The starting design was an antibody Fv whose heavy chain (HC) and light chain (LC) loops sat across helical stretches of an XRE family transcriptional regulator from Bifidobacterium pseudolongum. All structures and binding outcomes described here were predicted by computation, and none was measured in an assay.

Target sequence: MDKTQWLNNATHNASAEGISETAKIPRATVFRRKRDMSFTAEEVIAIARAYHANPLTGLVAFGYLTEQEAGMAAGRERLTLDAAGDETLLEELARRLGHRIN

Starting design: VH: EVQLVESGGGLVQPGGSLRLSCAASGYSITDYYMHWVRQAPGKGLEWVGYNNAYLGSSNYNEKFKGRFTISSDKSKNTAYLQMNSLRAEDTAVYYCSRHTDKDGFDYWGQGTLVTVSS VL: DIQMTQSPSSLSASVGDRVTITCRASQAIDDFVAWYQQKPGKAPKLLIYSASKLYTGVPSRFSGSGSGTDFTLTISSLQPEDFATYYCQETYDYPFTFGQGTKVEIK

The predicted pose of the binder on its target:
Amino acid sequence: MDKTQWLNNATHNASAEGISETAKIPRATVFRRKRDMSFTAEEVIAIARAYHANPLTGLVAFGYLTEQEAGMAAGRERLTLDAAGDETLLEELARRLGHRIN
Amino acid sequence: EVQLVESGGGLVQPGGSLRLSCAASGYSITDYYMHWVRQAPGKGLEWVGYNNAYLGSSNYNEKFKGRFTISSDKSKNTAYLQMNSLRAEDTAVYYCSRHTDKDGFDYWGQGTLVTVSS
Amino acid sequence: DIQMTQSPSSLSASVGDRVTITCRASQAIDDFVAWYQQKPGKAPKLLIYSASKLYTGVPSRFSGSGSGTDFTLTISSLQPEDFATYYCQETYDYPFTFGQGTKVEIK
């Protein structure tokens, strides 16, 4: 899934203004980021959290993690970040992969 | 294929109230903020405020706060401008317009005239 | 609040002329400027966004430039259909504000 597809899915096709308001990222920053899909890893995580989406899939889409490092990117229905939290999800992924993420 | 159609303008006496509607088609009003802009006869453009139909939030030019309320109804794909305690200086054409990621108002309605006169 | 001071307030020009309209912001606003054309009895139309980007379907004779506080709309070769009033607008911070307008008249 590319950067734009992930963002549109996670935010339900939100505008740049909507992302700024919901994720509490300054307006000017979001407009600049959307011009070339240059959101930082921290911004991808903030957007995913604000929209109750899986930040690992966002980090993969933006190239900050590989699919192997994320381990669960293809199976979003089996694990949701709303229920697990980011640290708990990373611990579960590490356990399932037998510590390959190190 | 995006269209915005304002309605509800007319003649009203000072102190009166009027509700304007902006019916959108060709896109969902939850995708982009809807703005209201007014223009007094022979004058320039003045920003009134916006509605975020996704979150149900609104923001206002301070000079209208307390008298004007901006809202929306997602099921009708329509935004509203409720104007209360109207004054002669509120006489204007009122436009709704869509603000997009191109950071401009790319579609405008035709405008609806509000005349406040005794 | 940001003030947008537009000049001139009106100008007369001939078909084929190069027309320049300026807009000054009361503070630095990067490139957060849009330009609109409005004909009598009609809604404004977007010409330029982000100070210099041409909106889809707008003729290439329109261009925008500037960053910071000083912005310019240029019509490289004025056409009869360009007779209108032009507005700049900042999109940096709420409340959004417009310049007072420039009426372009054909001699």

Residues are numbered sequentially along each chain rather than by an antibody scheme; binder residues carry HC or LC, and unprefixed residues belong to the target. CDR-H1 and CDR-H2 covered a patch formed by S15, E17, G18 and E21. CDR-H3 and the light chain faced a more basic surface, where R27, R32, K34 and R35 surrounded A28 and F31, and binder aspartates formed salt bridges with those basic residues. Each candidate was made from, and compared with, the best design up to that point, called the baseline.

The first candidate carried HC Y33F in CDR-H1. The tyrosine had packed against E17 and G18, with hydrogen bonds to the E17 backbone and to E21. Predicted binding was much stronger, and this candidate became the baseline. The phenylalanine lay against E17, G18 and E21, while HC H35 gained a hydrogen bond to E17, HC Y50 gained one to E21, and HC N52 packed against E21. Removing the hydroxyl probably let the ring settle and left the glutamates to neighbouring polar groups.

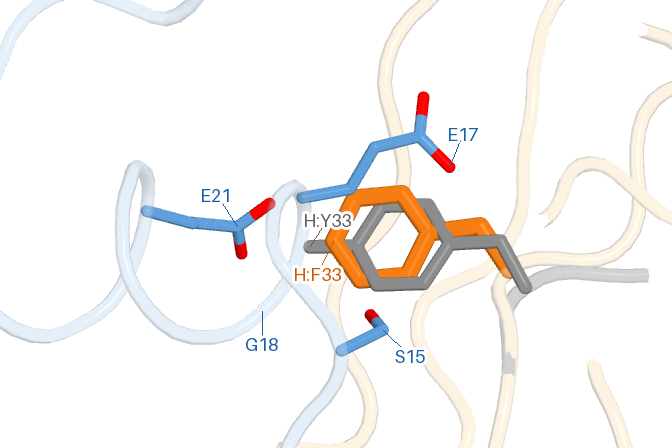
HC Y33F beside target S15, E17, G18 and E21, with the old side chain in gray, the new one in orange and target residues in blue. The close-ups each come from a single predicted structure, whose polar contacts are dashed; some don't hold up in repeat predictions, and the text doesn't count them.

LC F32K replaced a CDR-L1 ring that rested on A28, F31 and R32. The substitution was predicted to be severely deleterious and was not kept. The model could not place the variant with confidence. Lysine plausibly both removed a nonpolar contact and brought positive charge to an arginine-rich surface.

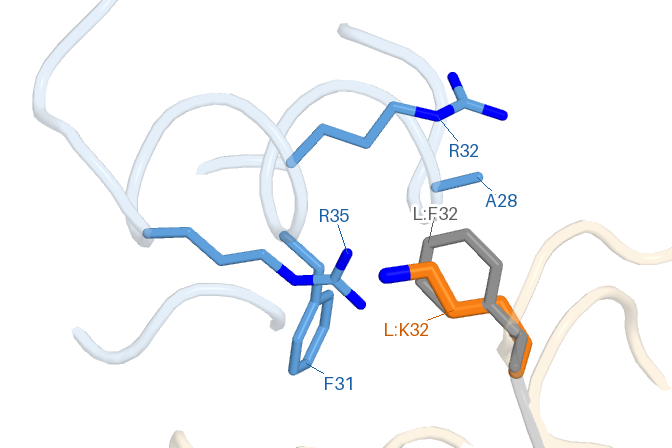
LC F32K laid onto the baseline pose, with target A28, F31, R32 and R35.

In CDR-H3, HC T100S shortened a threonine that only grazed F31. Predicted binding was weaker, so the threonine stayed. Serine made the same marginal contact, while LC Y94 lost a hydrogen bond to R27. The direct contacts did not explain the result.

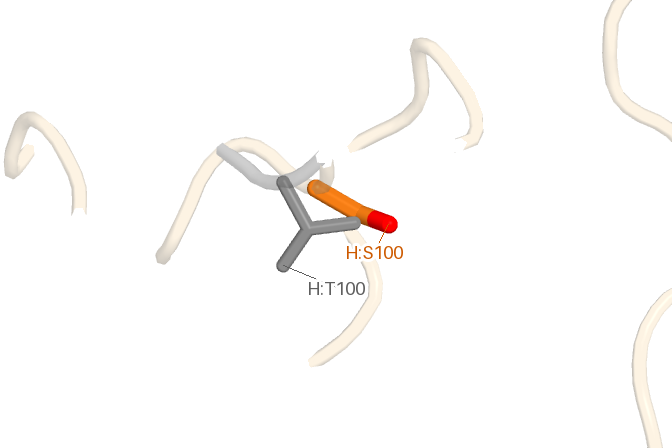
HC T100S, with no target residue near enough to be drawn.

The next candidate combined LC D30E and LC D31K in CDR-L1, where the aspartates paired with R32 and R35, respectively. By the model it was far less likely to bind, and it was dropped. LC E30 still paired with R32, but LC K31 found no steady partner. Farther away, HC H35 lost its bond to E17, HC D101 its packing on A16, and LC Y94 its bond to R27. Charge reversal beside R35 was the likelier cause, although neither substitution was tried alone.

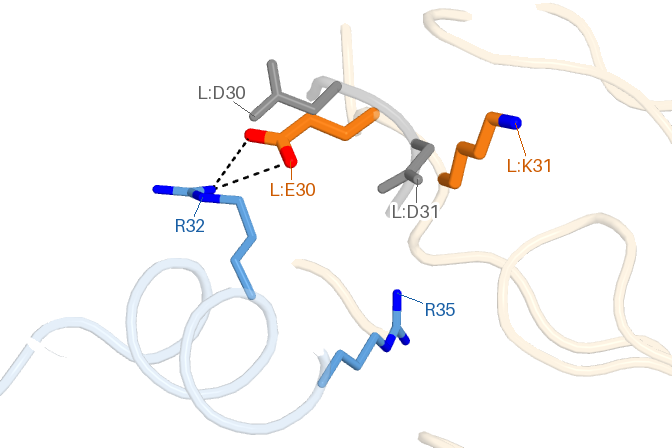
LC D30E and LC D31K with target R32 and R35.

HC Y54F removed the hydroxyl from a CDR-H2 tyrosine that brushed the target's H12 and Y51. This was predicted to be neutral, and the baseline stood. The phenylalanine still brushed Y51, suggesting that the hydroxyl contributed little at this edge of the interface.

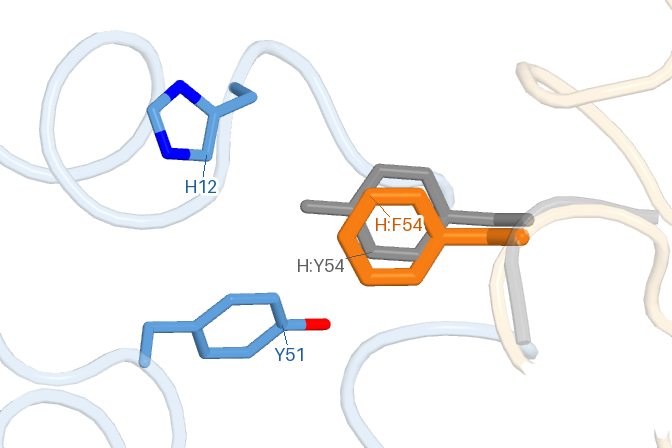
HC Y54F with target H12 and Y51.

LC Y94K altered a CDR-L3 tyrosine that hydrogen-bonded to E17 and R27 and also packed against R27. It was predicted to impair binding and was set aside. The lysine held no steady contact. HC N52 lost its packing and HC S57 its hydrogen bond at E21, though HC Y50 now packed on E21 and HC Y54 on Y51. Tyrosine could serve an acidic and a basic partner at once, whereas lysine was probably repelled by the arginine.

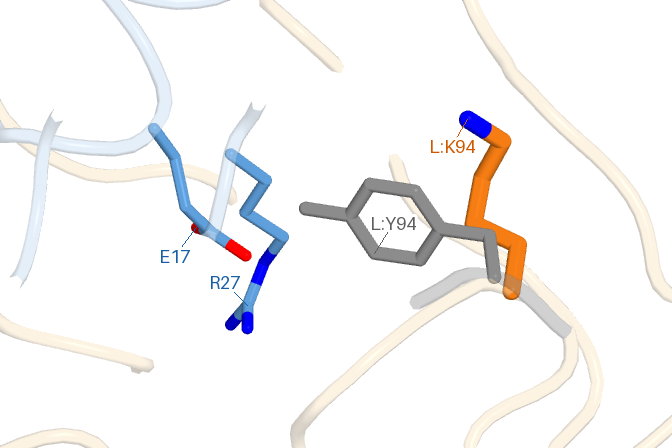
LC Y94K with target E17 and R27.

HC F33E put a carboxylate in place of the ring covering E17, G18 and E21. Predicted binding was far weaker, and phenylalanine was retained. No reliable pose emerged, as might be expected when a packing surface is exchanged for negative charge between two glutamates.

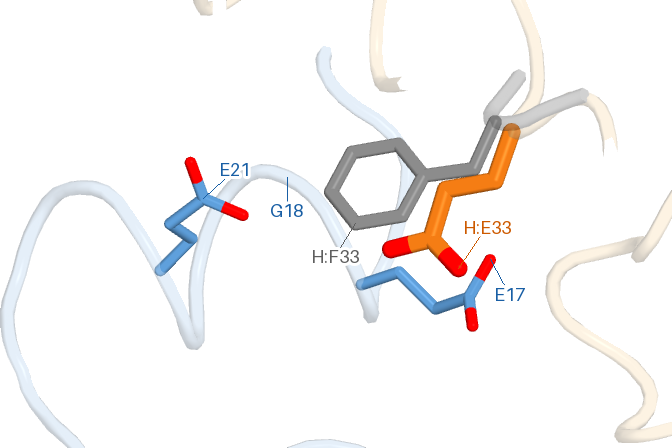
HC F33E laid onto the baseline pose, with target E17, G18 and E21.

HC D103E lengthened a CDR-H3 aspartate that paired with R27 and packed against F31. The model judged this candidate less likely to bind, leaving the baseline unchanged. The glutamate kept F31 but switched its salt bridge to R35, and HC H99 lost its hydrogen bond to R27. HC Y54 gained packing on Y51, and the LC Y92 backbone bonded to R27. The longer acid may have disturbed the arrangement around R27.

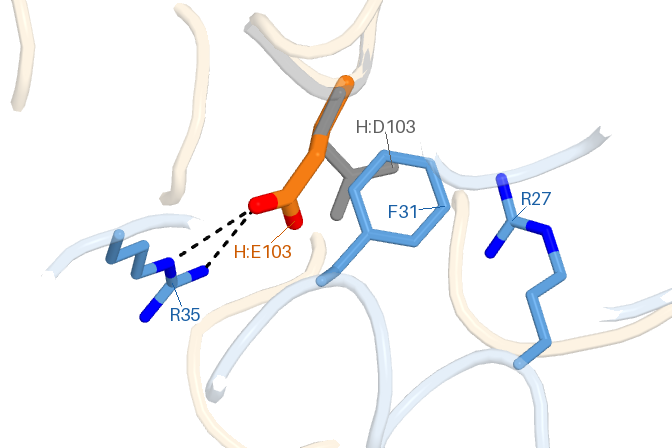
HC D103E with target R27, F31 and R35.

HC D101W in CDR-H3 was then paired with LC T91N in CDR-L3. The aspartate had packed on S15 and A16, hydrogen-bonded to the A16 backbone and formed a salt bridge with K34; the threonine had bonded to R27 through its backbone. Together they were predicted to be deleterious, and neither was kept. The Fv adopted a different pose, with the tryptophan against S20, E21 and K24 and the asparagine just reaching A28. Losing a compact polar anchor could explain the shift, but the two effects were not separated.

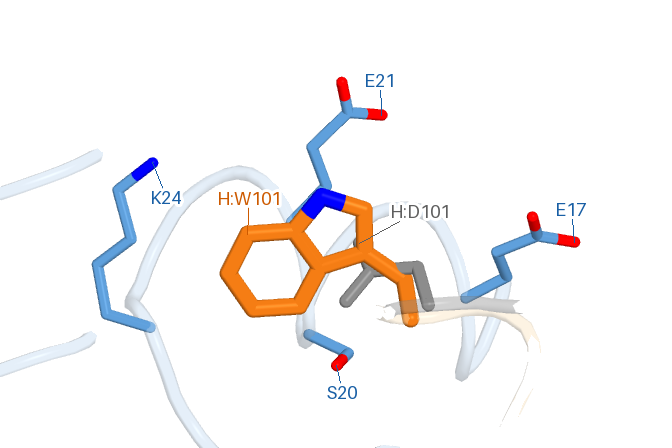
HC D101W with target E17, S20, E21 and K24, the old binder laid onto the new pose.

HC D103Y exchanged the aspartate that contacted R27 and F31 for an aromatic residue. Predicted binding was essentially unchanged, and the aspartate remained. The tyrosine made no lasting target contact, and HC N52 and HC L55 stopped packing on E21. The salt bridge therefore seemed dispensable, although the contacts did not reveal why these losses cost so little.

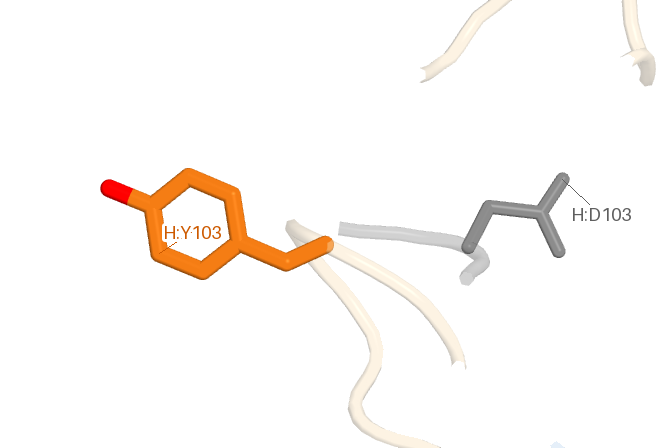
HC D103Y, the old binder laid onto the new pose, with no target residue near enough to be drawn.

HC D103R reversed the charge of that same aspartate beside R27 and F31. It was predicted to impair binding severely and was discarded. The complex could not be modelled with confidence. Since uncharged tyrosine had been tolerated, repulsion from the target's arginines was a better explanation than loss of the salt bridge.

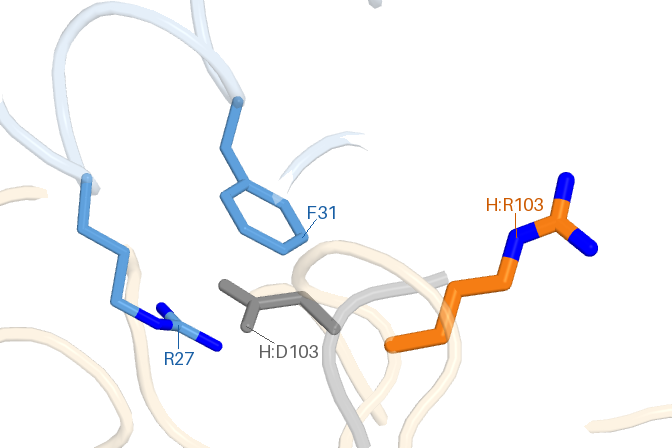
HC D103R laid onto the baseline pose, with target R27 and F31.

Another candidate combined HC H99F and HC K102D in CDR-H3. The histidine had packed on E17 and F31 and hydrogen-bonded to R27, while the lysine had no steady target contact. The pair was predicted to improve binding, and both entered the baseline. HC F99 packed against E17, R27 and F31; HC D102 remained without a steady partner, but HC D103 gained a salt bridge with R35. Better aromatic packing, a more negative loop facing a basic surface, or both could have been responsible.

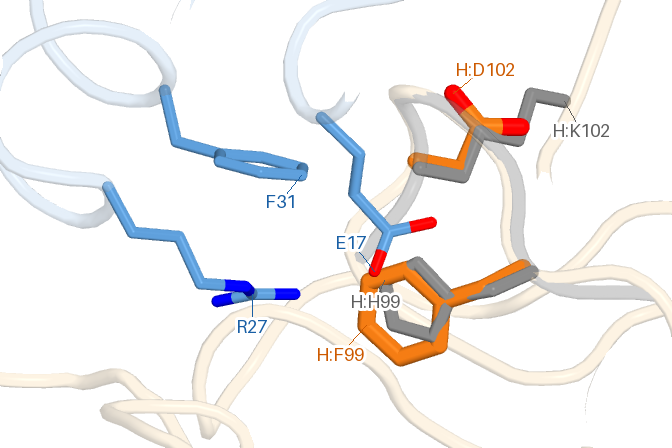
HC H99F and HC K102D with target E17, R27 and F31.

HC D101E was introduced with LC D30S. The heavy-chain aspartate had packed on S15, A16 and K34, bonding to the A16 backbone and pairing with K34, and the light-chain aspartate had paired with R32. Predicted binding was weaker, so both aspartates stayed. HC E101 preserved its polar interactions but packed only on S15, LC S30 had no steady contact, and HC Y54 lost a hydrogen bond to H12. Either the looser fit or the missing R32 salt bridge might have accounted for the decline.

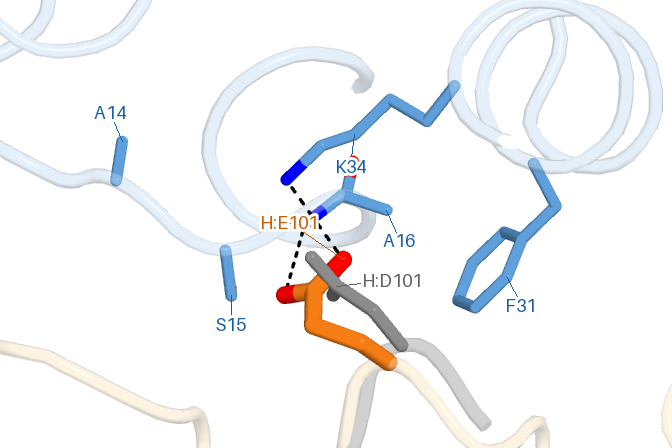
HC D101E with target A14, S15, A16, F31 and K34.

HC T100S was tried again on this baseline, where the threonine still only skimmed F31. This time it was predicted to be neutral, and it was not adopted. Serine skimmed F31 in the same way. The differing outcomes suggested that the position's effect depended on the surrounding loop.

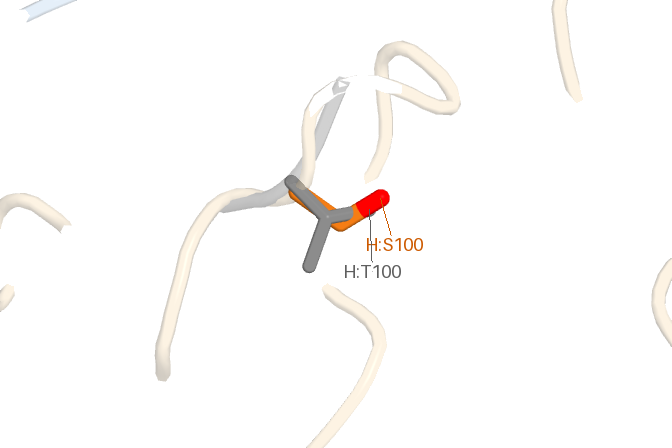
HC T100S on the updated baseline, with no target residue near enough to be drawn.

HC F33L placed an aliphatic side chain where the ring lay over E17, G18 and E21. The candidate was less likely to bind, by the model, and was passed over. Leucine reached only E17. Hydrophobicity alone seemed insufficient, as spanning this patch apparently required a broad, flat ring.

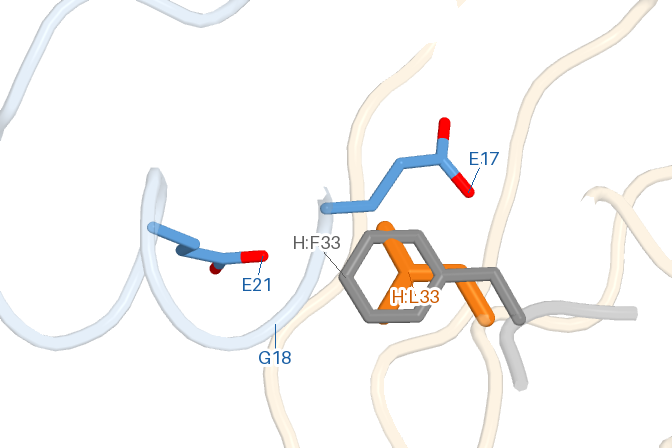
HC F33L with target E17, G18 and E21.

HC Y54V shortened the CDR-H2 tyrosine, which in this baseline hydrogen-bonded to H12. The substitution was predicted to be beneficial and was carried forward. Valine made no steady target contact, so no new interaction explained the gain. Because phenylalanine had been neutral on an earlier baseline, reduced bulk or an altered loop conformation was more plausible than simple loss of the hydroxyl.

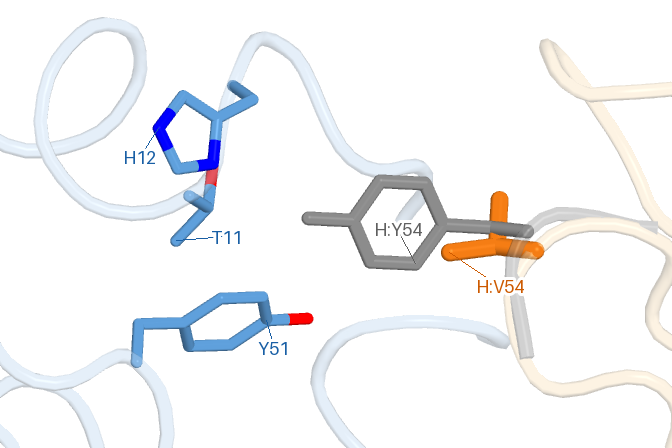
HC Y54V with target T11, H12 and Y51.

LC F96A removed a CDR-L3 ring that packed against R27. Predicted binding hardly changed, and the baseline kept its phenylalanine. Alanine had no steady contact, while LC F32 gained packing on R35. Other residues surrounding R27 may have made the ring redundant.

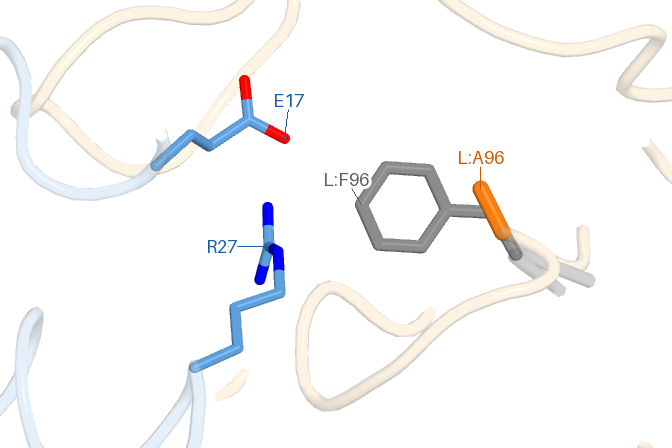
LC F96A with target E17 and R27.

HC S57Y in CDR-H2 was combined with LC F32E in CDR-L1. The serine had hydrogen-bonded to E21, and the phenylalanine had rested on A28, F31 and R32. The combination was predicted to impair binding and was not retained. HC Y57 and HC Y50 packed on E21, but HC L55 no longer did. LC E32 touched only A28, and both HC D103 and LC D31 lost their salt bridges with R35. Acidic charge seemed a poor replacement for the ring, although the heavy-chain substitution may have shared the cost.

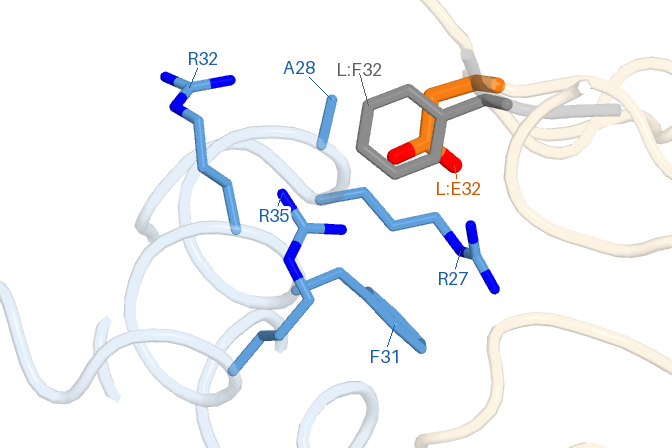
LC F32E with target R27, A28, F31, R32 and R35.

The best design overall carried HC Y33F, HC Y54V, HC H99F and HC K102D, with the light chain unchanged. Its predicted binding was much stronger than that of the starting design, and its interface was modelled with confidence.

Final design: VH: EVQLVESGGGLVQPGGSLRLSCAASGYSITDYFMHWVRQAPGKGLEWVGYNNAVLGSSNYNEKFKGRFTISSDKSKNTAYLQMNSLRAEDTAVYYCSRFTDDDGFDYWGQGTLVTVSS VL: DIQMTQSPSSLSASVGDRVTITCRASQAIDDFVAWYQQKPGKAPKLLIYSASKLYTGVPSRFSGSGSGTDFTLTISSLQPEDFATYYCQETYDYPFTFGQGTKVEIK

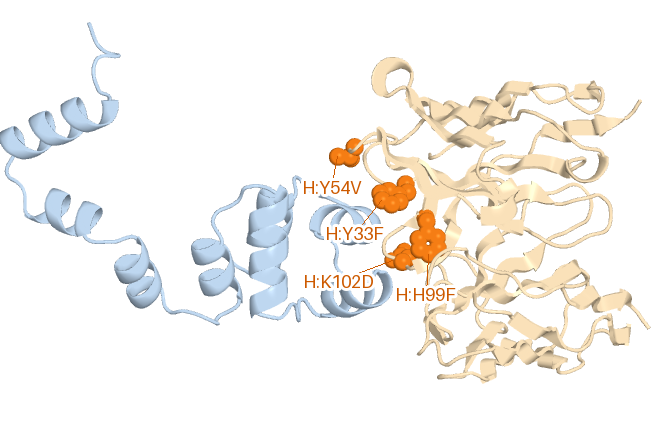
The final complex, with the target in pale blue, the binder in pale orange and the side chains that differ from the start as orange spheres.

Taken together, the predictions favored aromatic packing flanked by well-placed polar and acidic groups. Over E17, G18 and E21, the clearest preference was for phenylalanine at HC 33 rather than tyrosine, leucine or glutamate, with HC H35, HC Y50, HC N52 and HC S57 supplying hydrogen bonds around it. Around R27, A28 and F31, they favored phenylalanine at LC 32, tyrosine at LC 94, and phenylalanine at HC 99 together with aspartate at HC 102. The basic residues were best met by aspartates at HC 101 for K34, LC 30 for R32 and LC 31 for R35, although these positions were changed only in paired substitutions. HC 103 accepted aspartate or tyrosine but not the longer glutamate. At the margins, HC 54 did better with a small valine, and LC 96 did not need its ring. Above all, the predictions argued against negative charge at HC 33 and against positive charge facing the target's arginines: every candidate that placed lysine or arginine at LC 31, LC 32, LC 94 or HC 103 was predicted to bind more weakly.